User: The target is a CinA C-terminal domain-containing protein from Alphaproteobacteria.

Target sequence: MENFTKRLISHCIDRKLSISIAESCTGGMIVSKLISIPGASRVIDCGLTTYSNLSKELFLNVPKNSIHKHGAVSHQVAELMVKGLRNKIKSDLYISITGIAGPNGGSKKKPIGTVYHSFSVFNDKKIITIKKKYTGSRFNIRLNATIFTIKQSYKILYSFI

Starting minibinder: DDPDDDPRDFIQLSDDGVYYIFRPTPDGSGIEVIRRTAAGIQPVIVTPEIRRVARLASDALGVPLPPELQ

In silico complex, binder last:
């Protein structure tokens, strides 16, 4: 059982790296788990829970037309959420999560458990978006998306130093 | 419905309007990479960064990389 939460926070403290996060379906679980580690205030710049489409538009400047065209749960919107964060605050790692936790809201193309994770590192314009399909209850989907986000943040920082 | 949202799409690397999409091949035996620009589908240029992201996809999906992506 690996504790990637402690590893990520410790790594960021040692390297003087900061993180900002825009959450949707996870509802603040990611920031809550990260700040449970003593010293996380040196690492976490911002956690926004942009749960509604309107909040993505207002606080992250995600275009209404992009949400209409692609849906809030899409590669395009996940990327735009990261870009919106990057325009609001200076951090070393920007993360966004948008997905379908259920029990409703799924479709054949995007079933319940579909979650997009976007990562932008080191203040450049490149963005990595990973599409995951989680199983289980609404709680399990949100929890597993949280766990994956933390684990993947750690791996991406190591992969892209 | 949306031609830019293939169900197999796994990782997308975006760089100023250029997109590299990493996904399992149709038979699931490996990773394929697609480069998309405003001009449409373009030939893939394999750089160290593209290899790193392909490795990330390969590890996450548990499928091998073709030699050109290693």
């Amino acid at each position: 059982m690996e504790n990637f939460t402690k590893r990520l926070i410790s790594h960021c403290i040692d390297r003087k790296l900061s993180i900002s996060i825009a959450e949707s379906c996870t509802g603040g679980m990611i920031v809550s788990k990260l700040i449970s580690i003593p010293g996380a205030s040196r690492v976490i710049d911002c956690g926004l829970t942009t749960y509604s489409n309107l909040s993505k538009e207002l606080f992250l400047n995600v275009p209404k037309n992009s949400i209409h065209k692609h849906g809030a749960v899409s590669h395009q919107v996940a990327e735009l959420m990261v870009k919106g964060l990057r325009n609001k605050i200076k951090s070393d790692l920007y993360i966004s999560i948008t997905g379908i936790a259920g029990p409703n809201g799924g479709s054949k193309k995007k079933p319940i458990g579909t979650v997009y994770h976007s990562f932008s590192v080191f203040n450049d314009k490149k963005i990595i978006t990973i599409k995951k399909k989680y199983t289980g209850s609404r709680f399990n989907i949100r929890l597993n998306a949280t766990i994956f986000t933390i684990k993947q943040s750690y791996k991406i920082l190591y992969s892209f130093i | 419905d949306d031609p830019d949202d293939d169900p197999r799409d796994f990782i997308q690397l975006s760089d100023d309007g250029v997109y590299y999409i990493f996904r399992p091949t149709p038979d699931g035996s490996g990773i394929e990479v697609i480069r998309r620009t405003a001009a449409g589908i373009q030939p893939v240029i394999v750089t160290p960064e593209i290899r790193r992201v392909a490795r990330l996809a390969s590890d996450a999906l548990g499928v091998p990389l073709p030699p050109e992506l290693q």

Structures and outcomes here are all predicted by computation, with nothing measured in a lab.

I only have budget for variants predicted to improve binding. Does changing the binder's aspartate 5 to tryptophan qualify?

Advisor: It doesn't; predicted binding falls sharply. Asp5, in the binder's opening loop, rests against target Lys109 and forms a salt bridge with Lys110. Tryptophan cannot make that bridge, and the variant has no reliable placement, so the exact cause is uncertain.

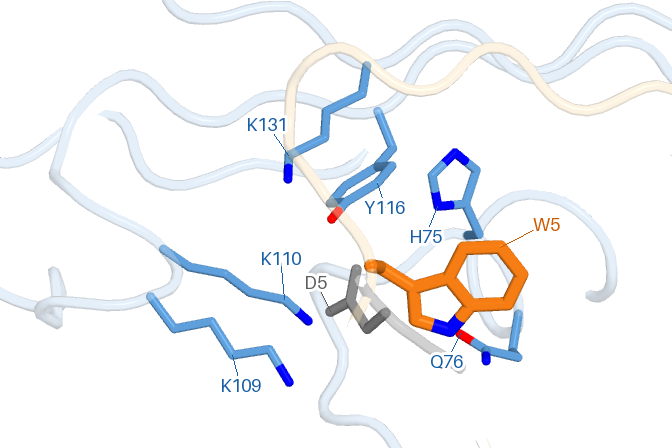
Aspartate 5 to tryptophan, overlaid on the earlier pose near target Lys109 and Lys110, with the old side chain gray, the new one orange and target residues blue. The close-ups each come from a single predicted structure, whose polar contacts are dashed; some don't hold up in repeat predictions, and the text doesn't count them.

User: Briefly: leucine 13 to arginine and predicted binding?

Advisor: Impairs it. Leu13, in the binder's first strand, only grazes target Lys126, Ile127 and Ile128. Arginine gains a hydrogen bond to target His75 and a salt bridge with Glu79, but the binder shifts. The backbone bond to target Lys131 passes from binder Phe10 to Asp9, suggesting that the strand slips out of register at a cost exceeding the gains.

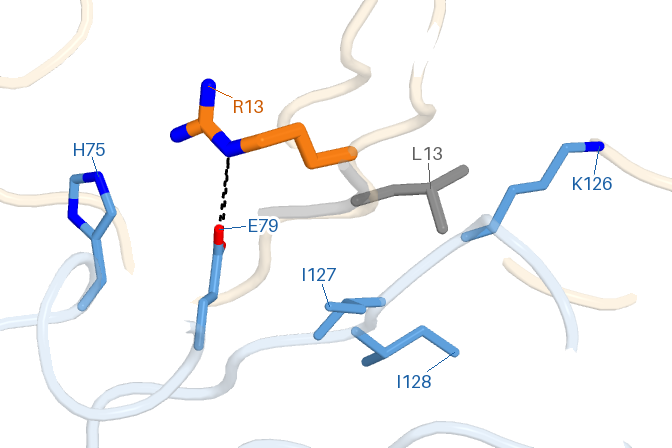
Leucine 13 to arginine, with target His75, Glu79 and Lys126 to Ile128.

User: Rank glutamine 12 to tryptophan against the parent sequence: which is expected to bind more strongly?

Advisor: The parent sequence, by a wide margin. Gln12 lies against target His75 while its backbone pairs with Thr129. The tryptophan variant finds no dependable pose, perhaps because its rigid rings cannot fit where the slender glutamine does.

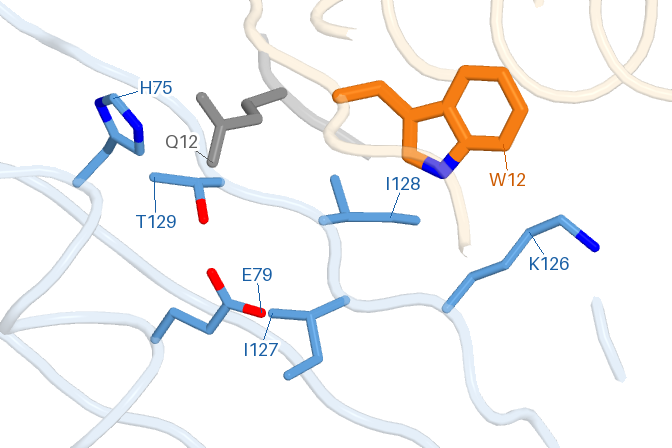
Glutamine 12 to tryptophan, with target His75, Glu79 and Thr129.

User: Tell me what aspartate 9 to arginine does to predicted affinity.

Advisor: Lowers it. Asp9, in the opening loop, just brushes target Lys131. Arginine puts a positive charge near target Lys132, and repulsion plausibly outweighs the contacts gained elsewhere.

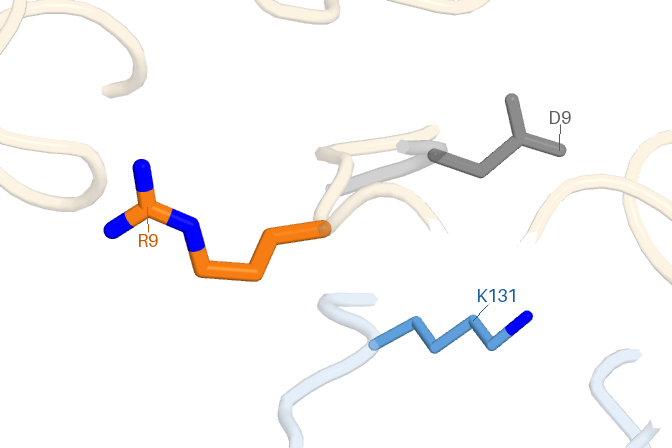
Aspartate 9 to arginine near target Lys131, with the old binder overlaid on the new pose.

User: Does glutamate 49 to proline earn a place in my budget?

Advisor: It does; predicted binding goes up. Glu49, in the binder's first helix, forms a salt bridge with target Lys126, whereas proline only leans on that lysine. Further along the helix, Val53 now meets target Ile128, Leu56 meets Ile156, and Asp59 bridges to Lys155. The gain may come from this better seating of the helix. The variant becomes the parent sequence.

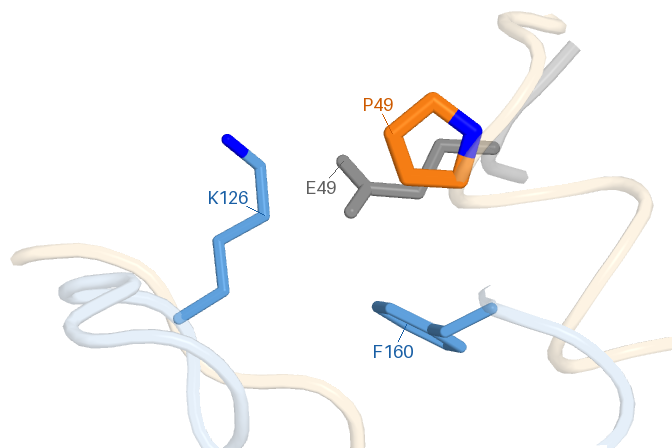
Glutamate 49 to proline, with target Lys126 and Phe160.

User: In short, arginine 52 to tyrosine and predicted binding?

Advisor: Improves it. Arg52, in the same helix, touches target Phe160; tyrosine lies against both Ser159 and Phe160. A neutral aromatic ring probably suits this patch better than a positive charge. In the opening loop, binder Asp4 also settles against target Lys110 and Tyr116. Tyr52 joins Pro49 in the parent sequence.

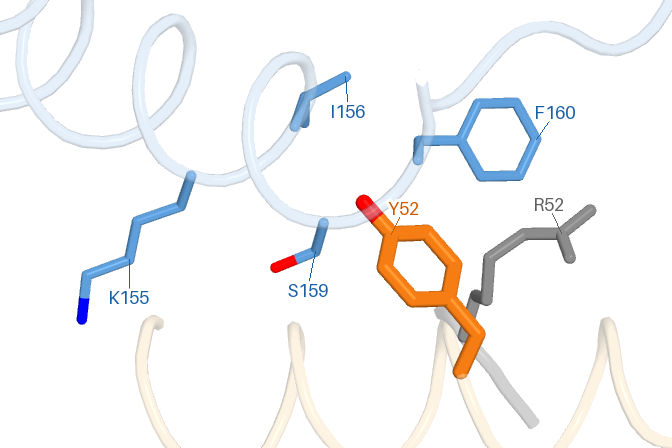
Arginine 52 to tyrosine, with target Ile156, Ser159 and Phe160.

User: Which should bind more strongly, aspartate 5 to asparagine or the parent sequence?

Advisor: The parent sequence, by far, in the prediction. Asp5 now forms its salt bridge with target Lys109. Neutral asparagine loses it and only skims target Lys110 and Tyr116. Binder Asp4 also stops resting on those two residues, so the loop seems to loosen.

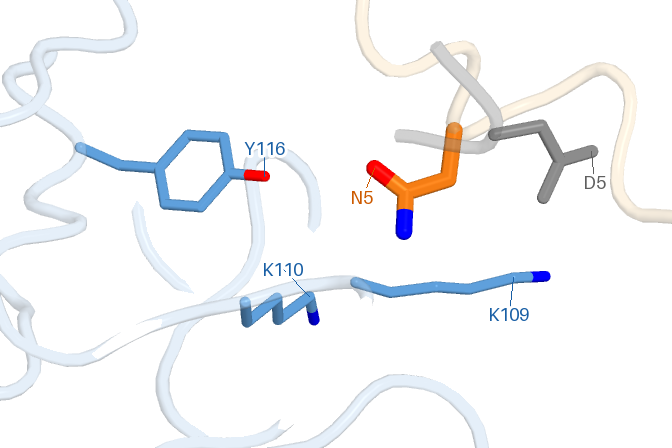
Aspartate 5 to asparagine, with target Lys109, Lys110 and Tyr116.

User: What does isoleucine 11 to leucine do to predicted affinity?

Advisor: Lowers it greatly. Both side chains sit against target Ile130, so the local contact doesn't explain the drop. Binder Asp4 does leave target Lys110 and Tyr116 for His75. Possibly isoleucine, which branches near the backbone and favors strands, holds the first strand and the preceding loop in place.

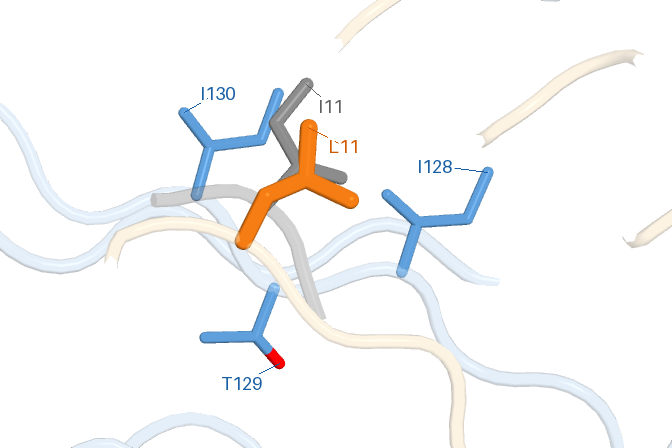
Isoleucine 11 to leucine, with target Ile128, Thr129 and Ile130.

User: My budget covers only predicted improvements. Does aspartate 5 to tyrosine qualify?

Advisor: It doesn't; predicted binding is about flat, so Asp5 stays. Tyrosine trades the salt bridge with target Lys109 for packing against it. Charge is therefore not essential here, and keeping hold of that lysine may be enough. Why tryptophan fares so much worse remains unclear, though it is tried in a different parent sequence.

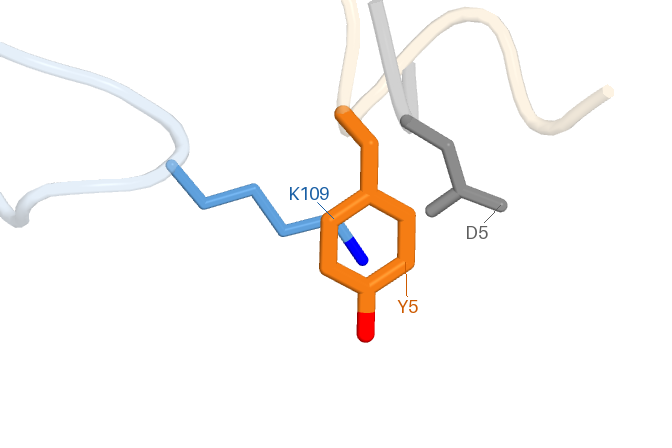
Aspartate 5 to tyrosine, with target Lys109.

User: Briefly: tyrosine 19 to leucine and predicted binding?

Advisor: No real effect. Tyr19, in the binder's second strand, hardly reaches target Glu79, and leucine makes no consistent contact. The position seems peripheral, and the parent sequence is kept.

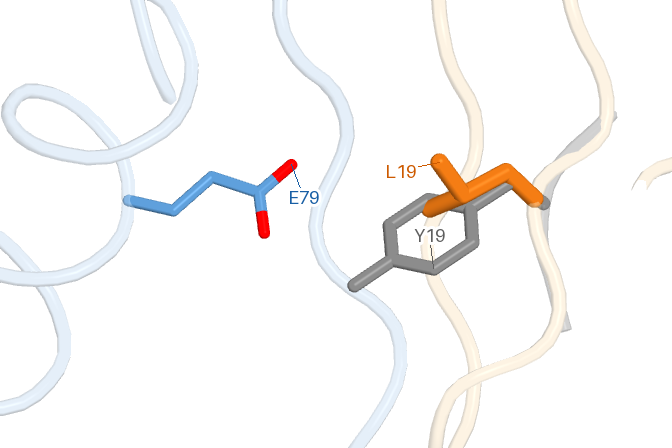
Tyrosine 19 to leucine, with target Glu79.

User: Rank serine 14 to proline against the parent sequence.

Advisor: The parent sequence is predicted to bind far more strongly. Ser14, in the first strand, hydrogen-bonds to target Glu79 and to the backbone of Ile127. Proline has neither a hydroxyl nor a backbone NH to donate, which likely breaks the strand pairing. No convincing complex emerges.

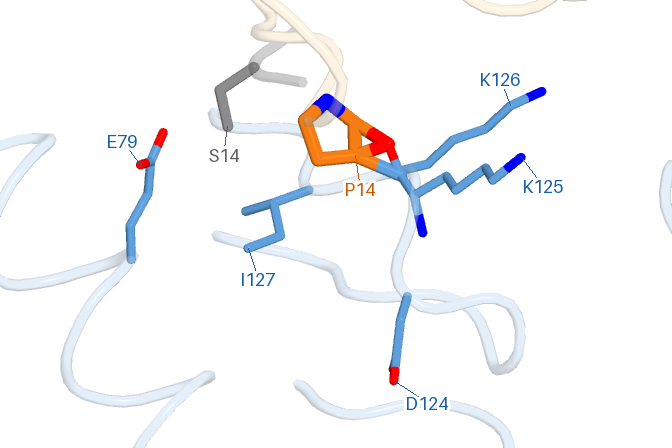
Serine 14 to proline, with target Glu79, Lys126 and Ile127.

User: Tell me how leucine 56 to proline affects predicted affinity.

Advisor: It lowers it steeply. Leu56 reaches from the first helix to target Ile128 and Ile156. Proline probably both gives up this hydrophobic fit and kinks the helix, and the variant cannot be placed with confidence.

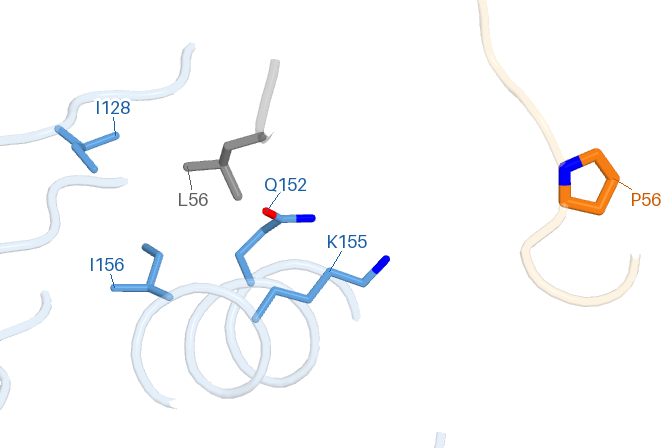
Leucine 56 to proline, overlaid on the earlier pose near target Ile128 and Ile156.

User: Is alanine 60 to lysine worth my budget?

Advisor: It isn't; predicted binding drops a long way. Ala60, in the first helix, nestles against target Phe148 and makes a backbone hydrogen bond to Lys132. Lysine still touches Phe148, but loses that bond and brings its charge near target Lys151 and Lys155. Both repulsion and extra bulk may contribute.

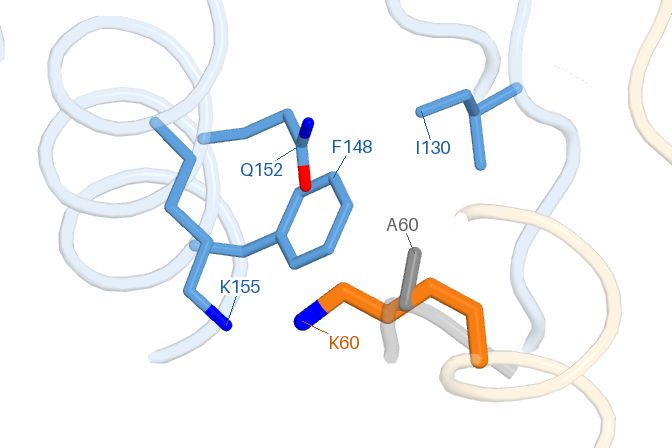
Alanine 60 to lysine, with target Ile130, Phe148, Gln152 and Lys155.

User: Aspartate 59 to lysine and predicted binding?

Advisor: Impairs it. Asp59, on the same helix, rests against target Lys155 in a salt bridge. Lysine scarcely touches it, as one would expect when an attractive charge is reversed.

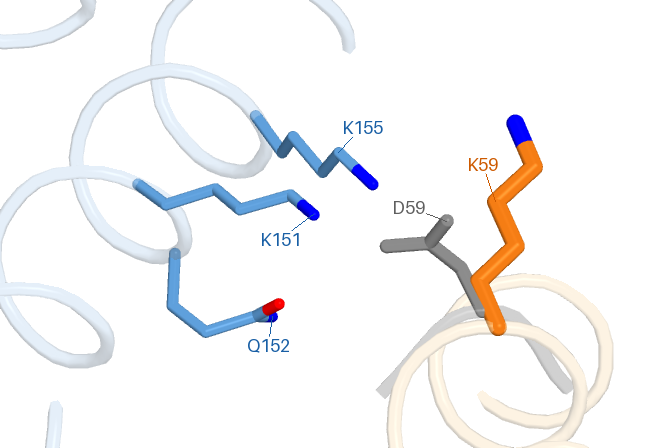
Aspartate 59 to lysine, with target Lys151, Gln152 and Lys155.

User: Phenylalanine 10 to leucine or the parent sequence: which looks stronger?

Advisor: The parent sequence is predicted to be much stronger. Phe10, in the first strand, lies against target Tyr116 and Lys131. Leucine keeps only the backbone bond to Lys131, and binder Pro3 and Asp4 lose contacts too. The broad ring seems to fill a space that leucine cannot, helping to support the opening loop.

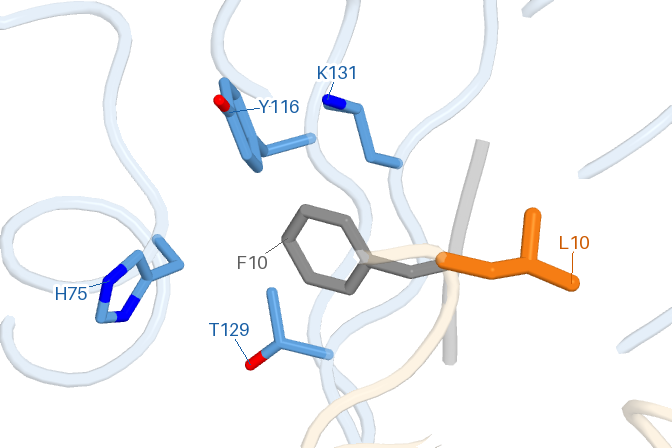
Phenylalanine 10 to leucine, with target His75, Tyr116 and Lys131.

User: Tell me what proline 49 to glutamate does to predicted affinity.

Advisor: Raises it. In the current parent sequence, Pro49 has no lasting contact with the target. Glutamate restores the salt bridge with target Lys126, while binder Asp2 and Phe10 gain contacts with His75. This undoes an earlier improvement, perhaps because with Tyr52 present the helix sits well without proline. The substitution is carried forward.

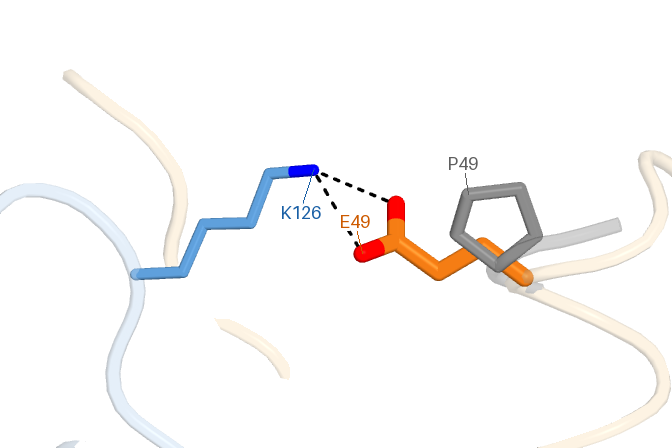
Proline 49 to glutamate, with target Lys126.

User: Which design comes out best overall?

Advisor: This latest variant: DDPDDDPRDFIQLSDDGVYYIFRPTPDGSGIEVIRRTAAGIQPVIVTPEIRYVARLASDALGVPLPPELQ

It differs from the start only by arginine 52 to tyrosine, yet is predicted to bind far better, with a confidently modelled interface.

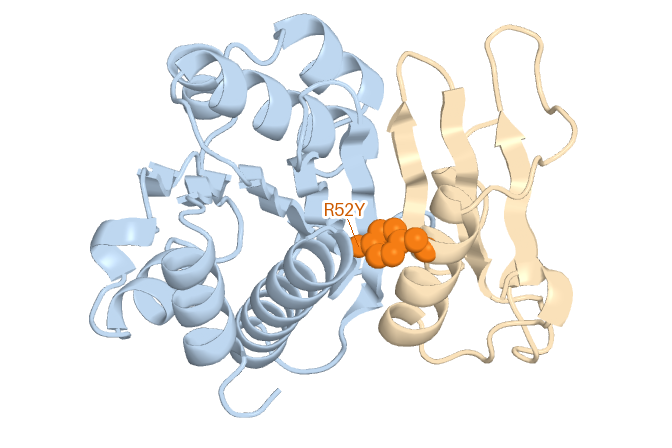
The whole final complex, with the target pale blue, the binder pale orange and the changed side chain, Tyr52, as orange spheres.

User: What does this target want from a binder?

Advisor: The predictions favor a binder strand paired with the target's backbone at Ile127, Thr129 and Lys131. Along it, they favor aromatic Phe10 against target His75, Tyr116 and Lys131, branched Ile11 on Ile130, and polar Gln12 and Ser14 bonding to Glu79.

On the binder's helix, they favor aromatic Tyr52 by target Ser159, hydrophobic Leu56 on Ile128 and Ile156, and small Ala60 against Phe148. Acidic side chains suit the target's many lysines: binder Asp5 pairs with Lys109, Asp9 with Lys131, Glu49 with Lys126 and Asp59 with Lys155. There is some latitude, since tyrosine serves at binder position 5, leucine is tolerated at 19, and the preference at 49 depends on context.

The predictions disfavor positive charge at binder positions 9, 13, 59 and 60, proline at 14 or 56, tryptophan at 5 or 12, and even the mild-looking changes to asparagine at 5 or leucine at 10 or 11.